The binder covers a stretch of β-strand, with adjoining loops and the flank of a helix, on an SRPBCC domain-containing protein from Gammaproteobacteria. This surface mixes lysines and arginines with nonpolar side chains. All structures and binding outcomes here come from computed models of the complex, not from measurements.

Target sequence: MSKDQLTFFQDGKAVPGKSVKFQLRRSFAAGLESVFDAWLIPFKAGDWMFGPKDSMQKVITLENQPLPGGKFHFEVSRNGQKMNLTGEYLEIRRPEKLVCKIGADSDLAELITLTMELNEEQGKTRMKLAFELDSSLAADVDSLRAEWTERCKALSELVERSKKQSSLFK

Starting binder sequence: GTDEEVFLSYSFNPETNTITYTADYDRETGDRVLEKEISVVVPGDEDGTDEEFDALYDEIMALAAEQ

The two are predicted to dock like this:
């Protein structure tokens, strides 16, 4: 990315008609429905969406309305520090597609659209995360990438935790 | 599981009307192992497309399999 294009990032304002897009793609040794449901089951989403845990996590809120137009708000505490994730579902097609607005607060969530798609391939689940950002967040791509990489590591740990996970044949 | 991850992004250069697509392949630990890019001249200011992302993803995964 050419950060020397100052007109693209001027004053944090959106460049007219332009959004910023990036994707993360990752595979899981887990069933397609197991990976999908980890996004929507509140206890599971709250477990992985704040990244791998090095210490105890206390759940404060796991509000979730998994319907188009429904809102979600997850709040946890780690080492006395509160962490938030909030948003709104735009499309839910179980077990392979989820589209939502998502961010650490409602203002950021309005600027970020995430499309999650799952495909089964060779006994594994491939996940595509496609991000579309308001241009005001163009300088934040690297930090968002790093943040979602850590979340996806936690998701892998959650869905691959047991080889006897019966959801694969039920 | 797998710790493989591919990051796909693009940038537009208005001086040359060129979109450059970049794929970064990370294996475990998050260290970038492979990088590929494709540049396409376009008629105007266009966003990156899934077709170019998919092609680049397939290419970098094929290279990773040769490692």
């Amino acid at each position: 990315m050419s950060k020397d294009q100052l007109t693209f990032f001027q004053d944090g304002k959106a460049v007219p008609g332009k959004s910023v897009k990036f994707q993360l793609r990752r595979s899981f040794a887990a069933g397609l429905e197991s990976v999908f449901d980890a996004w929507l089951i509140p206890f599971k989403a709250g477990d992985w969406m704040f990244g791998p845990k090095d210490s105890m996590q206390k759940v404060i809120t796991l509000e979730n309305q998994p319907l188009p137009g429904g809102k979600f708000h997850f709040e946890v505490s780690r080492n006395g520090q509160k962490m938030n994730l909030t948003g709104e579902y735009l499309e839910i097609r179980r077990p392979e597609k989820l589209v939502c607005k998502i961010g650490a607060d409602s203002d950021l969530a309005e600027l970020i659209t995430l499309t999650m798609e799952l495909n089964e391939e060779q006994g594994k689940t491939r996940m595509k995360l496609a991000f579309e950002l308001d241009s005001s967040l163009a300088a934040d791509v690297d930090s968002l990438r790093a943040e979602w990489t850590e979340r996806c590591k936690a998701l892998s740990e959650l869905v691959e935790r047991s080889k006897k996970q019966s959801s694969l044949f039920k | 599981g797998t710790d493989e991850e591919v990051f796909l992004s693009y940038s537009f250069n208005p001086e040359t009307n060129t979109i450059t697509y970049t794929a970064d392949y990370d294996r475990e630990t998050g260290d970038r192992v492979l990088e590929k890019e494709i540049s396409v001249v376009v008629p105007g200011d266009e966003d990156g497309t899934d077709e170019e992302f998919d092609a680049l993803y397939d290419e970098i995964m094929a290279l990773a399999a040769e490692q």

The 67-residue minibinder pairs its first strand with the target's strand, backbone to backbone, through binder Val6 and Leu8. Substitutions always refer to the binder and are made on the running best, initially this starting design.

## Round 1

What follows from D47E in a loop and Y57I in the helix?

Prediction: The pair is predicted to impair binding severely. Binder Asp47 forms salt bridges with target Lys18 and Lys21, while binder Tyr57 rests against target Arg25 and hydrogen-bonds to Arg126. Glutamate keeps the charge, but isoleucine has neither ring nor hydroxyl. The variant cannot be placed reliably, so its contacts are unknown.

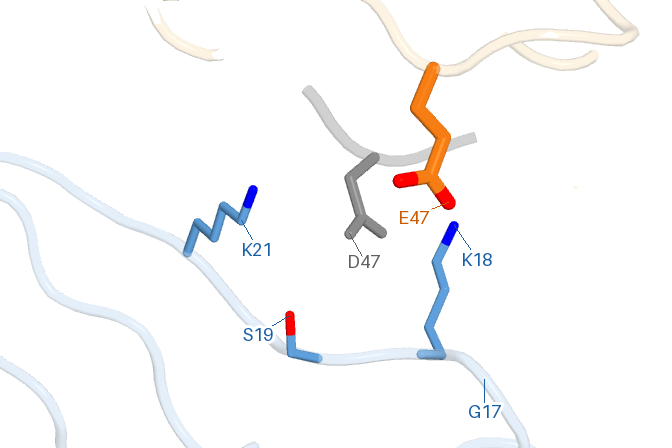
D47E overlaid on the earlier pose near target Lys18 and Lys21, with the old side chain gray, the new one orange and target residues blue. Only one of the repeated predictions is pictured each time, with dashes for its possible hydrogen bonds; the discussion ignores those that don't recur across predictions.

## Round 2

How do E5D, S11V, D24E and E46L fare together?

Prediction: Predicted affinity is much lower, with no dependable pose. In the running best, binder Glu5 lies against target Leu24, pairs with Arg26 and hydrogen-bonds to Thr149. Aspartate may be too short for this, though the changes at binder Asp24 and Glu46, which meet target Arg145 and Lys18 respectively, could also matter.

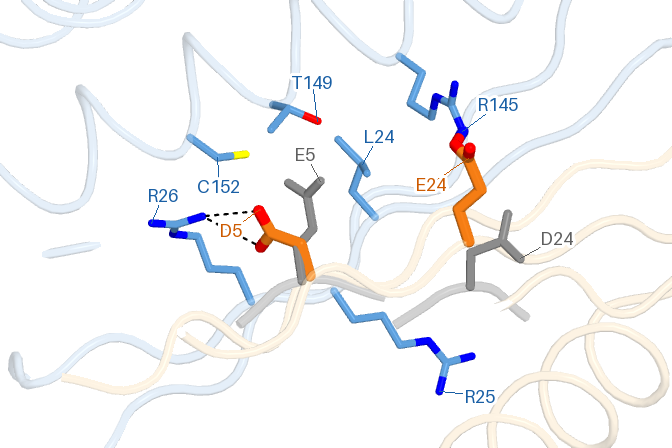
E5D and D24E with target Leu24, Arg26, Arg145 and Thr149.

## Round 3

What do P14A, D24A, D47T and E66A do?

Prediction: They are predicted to impair binding greatly. The binder shifts, its positions 24 and 47 lose their salt bridges, and its Glu46 loses a backbone hydrogen bond to target Lys18. Binder Ala14 only grazes target Ile60, apparently poor compensation.

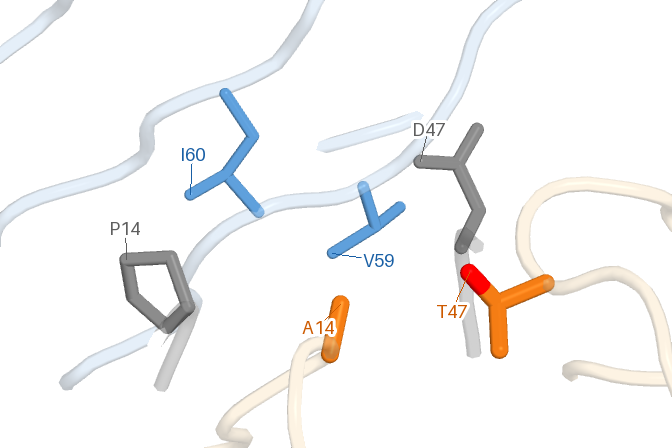
D47T and P14A with target Val59 and Ile60, the old binder overlaid on the new pose.

## Round 4

Where do E4D, E5Y, L8Q and D54Y leave the design?

Prediction: Predicted affinity is far lower, and the binder's placement is uncertain. The set removes binder Glu5, makes Leu8 polar where it lies against target Gln23 and Arg25, and takes away the charge that binder Asp54 offers target Arg25. Any of these could contribute.

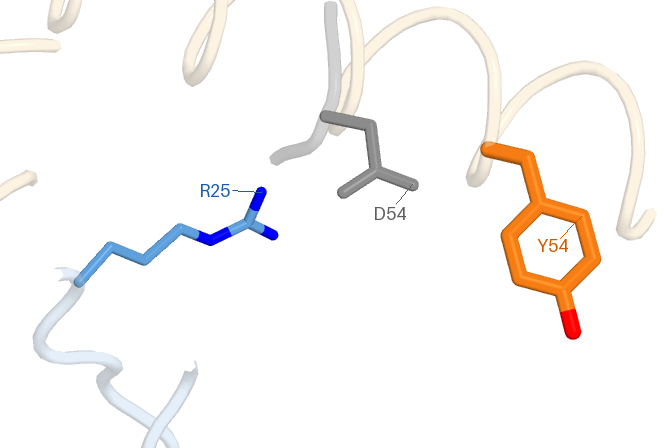
D54Y overlaid on the earlier pose beside target Arg25.

## Round 5

How does the first strand respond to F7L and S11L?

Prediction: These substitutions are predicted to impair binding sharply, leaving no credible complex. Binder Phe7 nestles among target Phe22, Leu24, Val141 and Arg145, whereas binder Ser11 has no stable partner. Leucine plausibly fills the ring's space less well, although F7L is not tested alone.

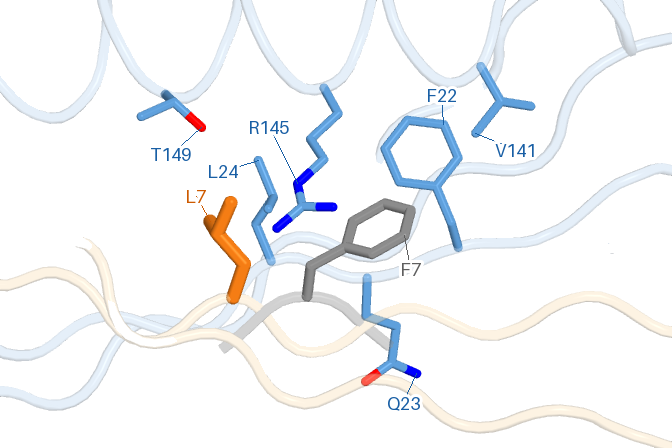
F7L overlaid on the earlier pose among target Phe22, Leu24, Val141 and Arg145.

## Round 6

What comes of combining E5L with R32Q?

Prediction: Predicted affinity is much lower, and no pose is convincing. Neutralizing binder Arg32 should ease repulsion from target Arg145. Leucine at binder position 5, however, cannot reproduce glutamate's bonds to target Arg26 and Thr149, which may be the greater cost.

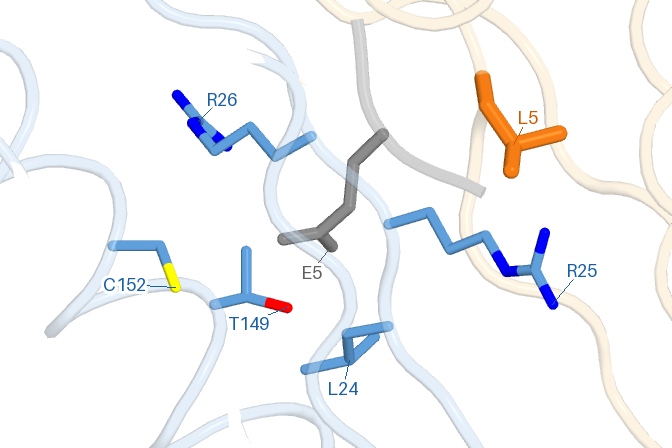
E5L overlaid on the earlier pose near target Leu24, Arg26 and Thr149.

## Round 7

How do T2G, D24I, T29E and D47Y fare together?

Prediction: Predicted affinity is higher, and this becomes the running best. Where binder Thr2 only brushed the target, Gly2 makes a backbone hydrogen bond to target Arg26, perhaps helped by glycine's flexibility. Binder Phe53 adds contact with target Lys21, while Glu29 has no steady partner.

Binder Ile24 and Tyr47 give up the aspartates' salt bridges for light contact, and Glu46 loses its bond to target Lys18. Those interactions therefore appear dispensable here, though no single substitution can take the credit.

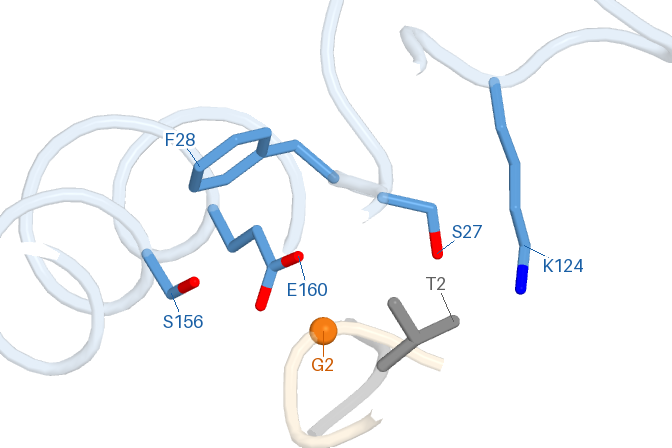
T2G with target Ser27, Phe28, Ser156 and Glu160.

## Round 8

What do E5G, N13G, F53Y and M61F do?

Prediction: The set is predicted to impair binding heavily, and the pose is unresolved. Glycine strips binder position 5 of the side chain that meets target Leu24 and Thr149, and generally destabilizes strands. Binder Phe53 also acquires a hydroxyl near target Lys21 and Gln23, with unknown effect.

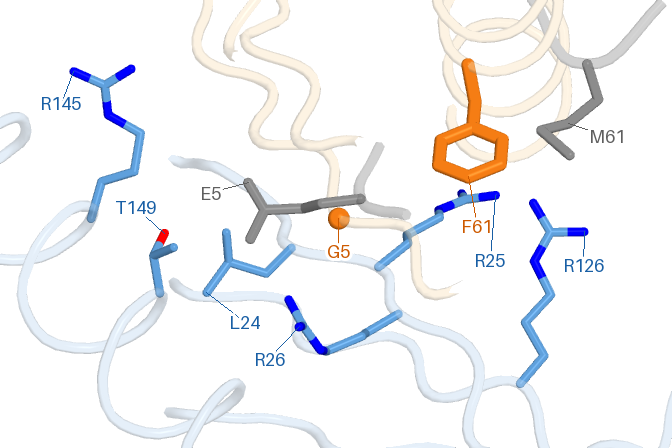
E5G and M61F with target Leu24, Arg126 and Thr149.

## Round 9

What follows from E5S, F7V, F53K and M61Y?

Prediction: Predicted affinity is far lower, without a trustworthy pose. Binder Glu5 and Phe7, which both cover target Leu24, shrink together. Lysine at binder position 53 also replaces a ring beside target Lys21 with a potentially repelling charge.

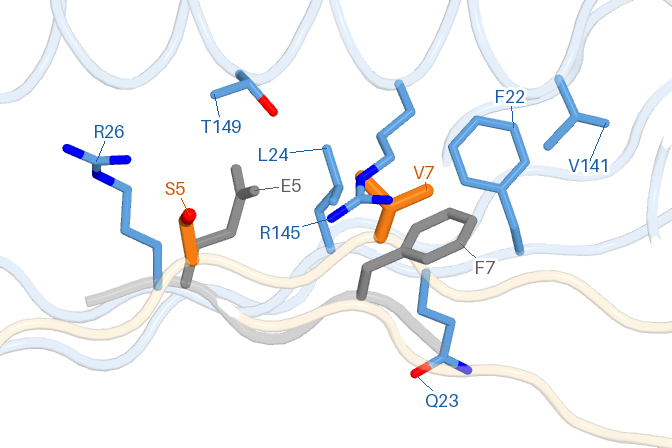
F7V and E5S overlaid on the earlier pose near target Phe22, Leu24 and Thr149.

## Round 10

How does the binder take D3E, E5K, S9D and M61F?

Prediction: They are predicted to impair binding severely, and the model settles on no clear arrangement. Binder Asp3 pairs with target Arg26, and glutamate preserves that charge. Binder Lys5, though, puts a positive charge near the same arginine, a plausible liability.

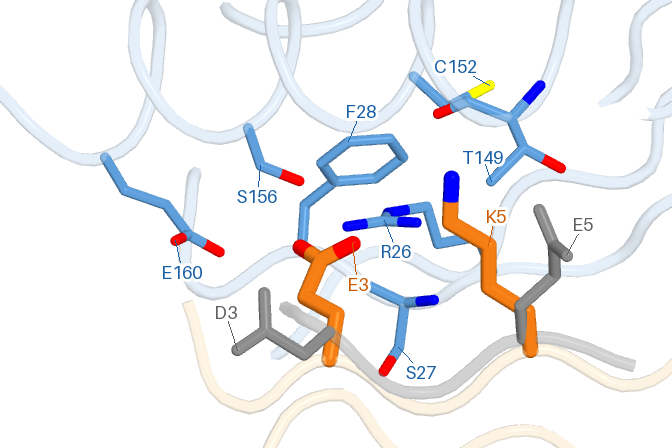
E5K and D3E overlaid on the earlier pose near target Arg26 and Thr149.

## Round 11

What is the effect of E5K, F7D, S9Y and Y57R?

Prediction: Predicted affinity is much lower, with placement again doubtful. Besides reversing the charge at binder position 5, the set puts an acid where Phe7 meets target Phe22 and Leu24, and an arginine where binder Tyr57 meets target Arg25. Both look chemically mismatched.

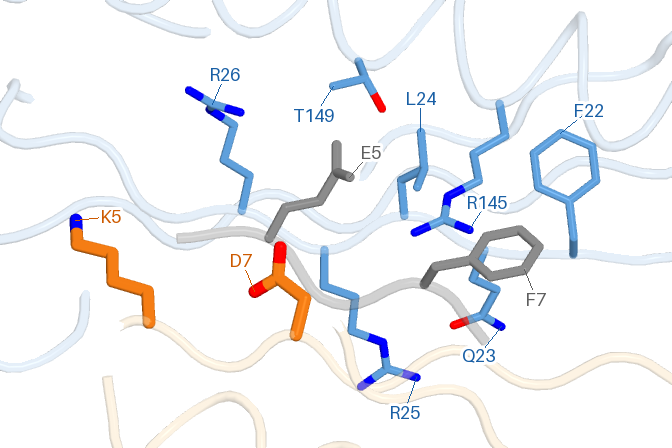
F7D and E5K overlaid on the earlier pose near target Phe22, Leu24 and Arg26.

## Round 12

What comes of I24V and E35R, in the second and third strands?

Prediction: The pair is predicted to improve binding and is carried forward as the running best. Binder Val24 loses isoleucine's slight contact with target Arg145, and binder Arg35 brings a like charge near that arginine, so the local contacts do not explain the gain. Elsewhere, binder Glu5 now leans against target Arg26, and binder Glu28 gains a salt bridge to target Lys153, suggesting an indirect benefit.

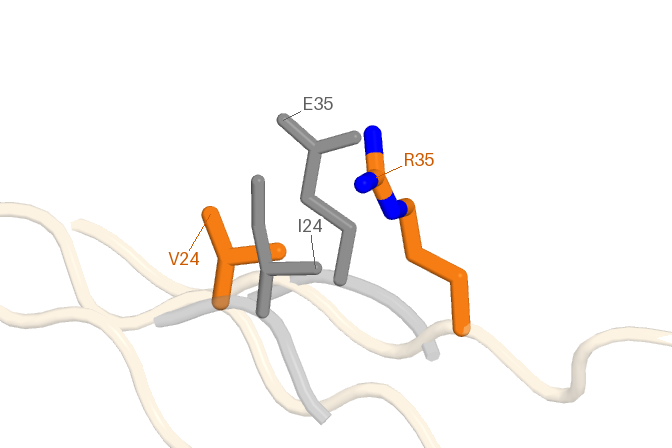
E35R and I24V, the old binder overlaid on the new pose, with no target residue close enough to draw.

## Round 13

How do E4F, E5L, E28W and Y57N fare?

Prediction: Predicted affinity is far lower, and no reliable complex emerges. In the running best, binder Glu5 pairs with target Arg26 and Arg145, and binder Glu28 with target Lys153. Neither replacement can form salt bridges, and binder Asn57 offers target Arg25 less surface than tyrosine.

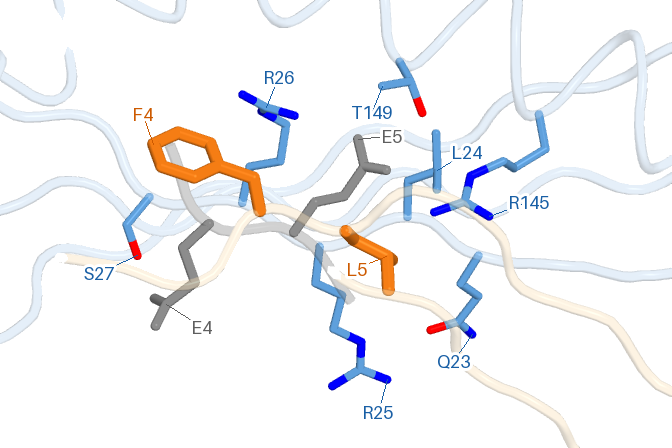
E5L and E4F overlaid on the earlier pose near target Arg25, Arg26 and Arg145.

## Round 14

What do E5P and S11Y do in the first strand?

Prediction: A large drop in affinity is predicted, with the pose in doubt. Proline removes binder Glu5's charge and backbone NH, and may distort the pairing strand. Binder Ser11 only skims target Gly12 and Lys13, so tyrosine's role is unclear.

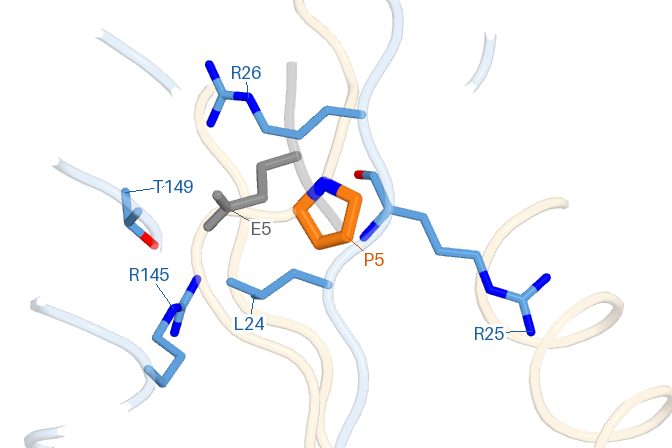
E5P overlaid on the earlier pose near target Leu24, Arg26 and Arg145.

## Round 15

How do the neighboring substitutions E5N and V6A fare?

Prediction: They are predicted to impair binding greatly, and the binder finds no convincing position. Asparagine is shorter than glutamate and uncharged, so cannot keep its salt bridges. Alanine could retain binder Val6's backbone bond to target Arg25, but favors strands less.

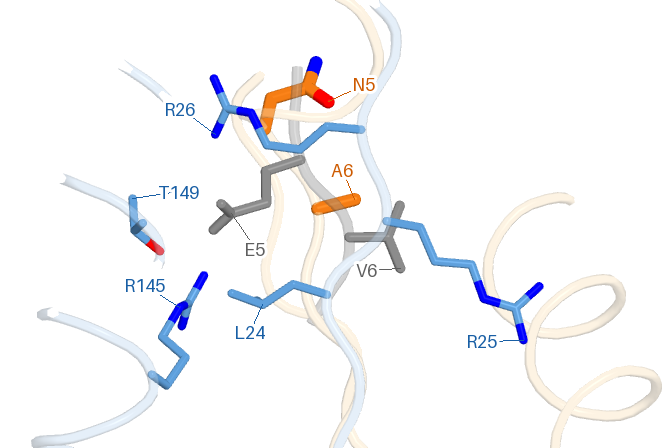
E5N and V6A overlaid on the earlier pose near target Arg25, Arg26 and Thr149.

## Round 16

What follows from G2D, E4R, Y10W and D26S?

Prediction: Predicted affinity is much lower. Binder Tyr10 lies against target Lys21 and hydrogen-bonds to the backbone of Ser19 and Lys21, whereas tryptophan only brushes them. Binder Ser26 loses aspartate's salt bridge to target Arg145, and binder Asp2 trades the bond to target Arg26 for contact with Ser27. These losses seem to outweigh relief of the repulsion between binder Arg35 and target Arg145.

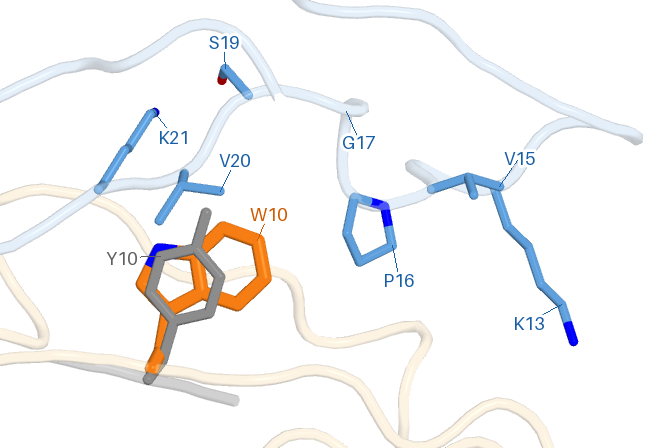
Y10W with target Ser19, Val20 and Lys21.

## Round 17

Where do E28P and Y57V leave the design?

Prediction: The pair is predicted to impair binding sharply, with no dependable pose. Proline removes the binder's salt bridge to target Lys153 and may disturb the second strand. Valine suits a helix poorly and probably covers target Arg25 less well than tyrosine.

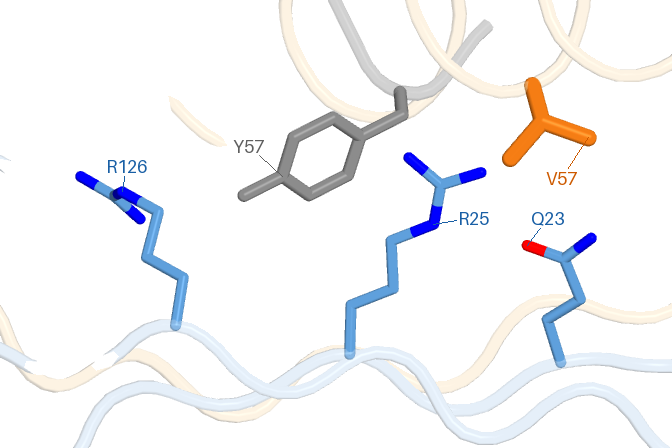
Y57V overlaid on the earlier pose near target Gln23, Arg25 and Arg126.

## Round 18

What is the effect of E5M with F12S?

Prediction: Predicted affinity is far lower. Binder Met5 keeps contact with target Leu24, Arg26 and Thr149 and reaches Cys152, but loses glutamate's salt bridges and hydrogen bond. Binder Phe12 rests on target Val15 and Pro16 and bonds to Gly12 through its backbone, while serine holds none of this. Either loss could be responsible.

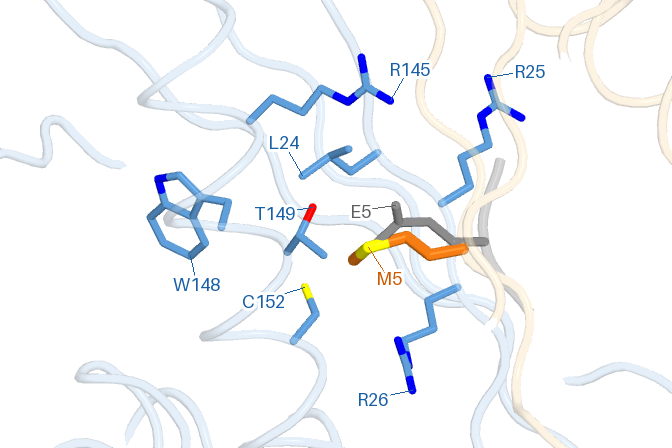
E5M with target Leu24, Arg26, Thr149 and Cys152.

## Round 19

How do L8F and S11R fare together?

Prediction: They are predicted to impair binding severely. Binder Phe8 keeps leucine's contacts with target Gln23 and Arg25, and binder Arg11 newly meets target Thr7 and Phe8. Yet the pose shifts and binder Tyr10 loses its bond to target Ser19, suggesting that the added bulk displaces the strand.

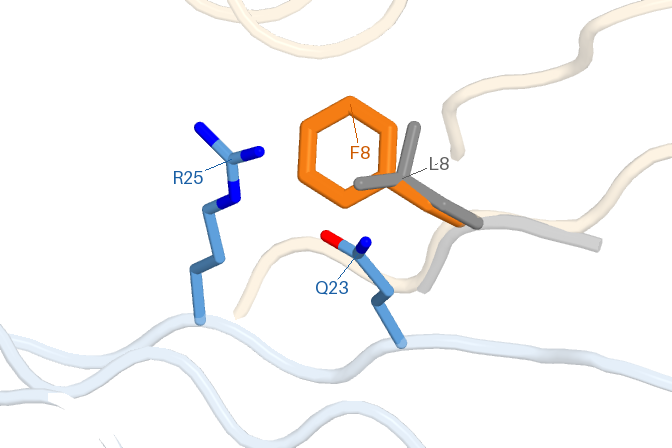
L8F with target Gln23 and Arg25.

## The overall best

The round 12 design is best overall, with much higher predicted affinity than the start and a confidently modelled interface. It carries T2G, T29E, E35R, D47Y and valine in place of Asp24.

Final binder sequence: GGDEEVFLSYSFNPETNTITYTAVYDREEGDRVLRKEISVVVPGDEYGTDEEFDALYDEIMALAAEQ

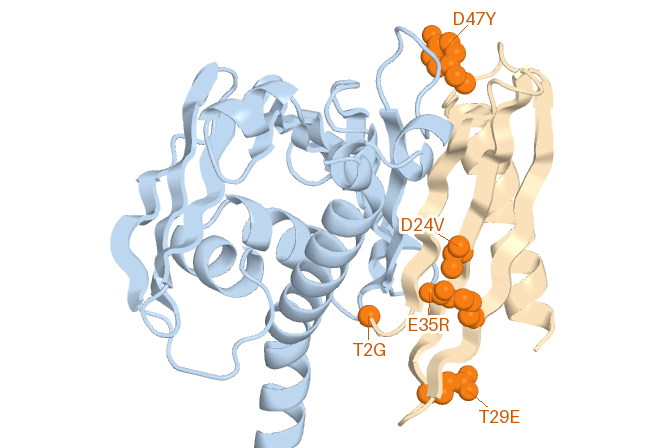
The final complex, with the target pale blue, the binder pale orange and side chains that differ from the start as orange spheres.

## What this target wants

The predictions favor an intact first binder strand, with Val6, Leu8 and Phe12 pairing with the target backbone, and a flexible Gly2 reaching target Arg26. Binder position 5 appears to need glutamate, long enough to cover target Leu24 and able to bond with Arg26, Arg145 and Thr149. Every variant replacing it has much lower predicted affinity, although none changes it alone.

The models also favor aromatic binder side chains: Phe7 against target Phe22 and Leu24, Tyr10 and Phe53 against Lys21, Phe12 and Tyr47 against Val15, and Tyr57 against Arg25. Binder acids Asp26, Glu28 and Asp54 complement target Arg145, Lys153 and Arg25 respectively, whereas those at binder positions 24 and 47 seem optional.

The predictions argue against shrinking those rings, putting glycine or proline at strand contact positions, crowding binder positions 8 and 11, or introducing positive charge at binder positions 5, 53 and 57.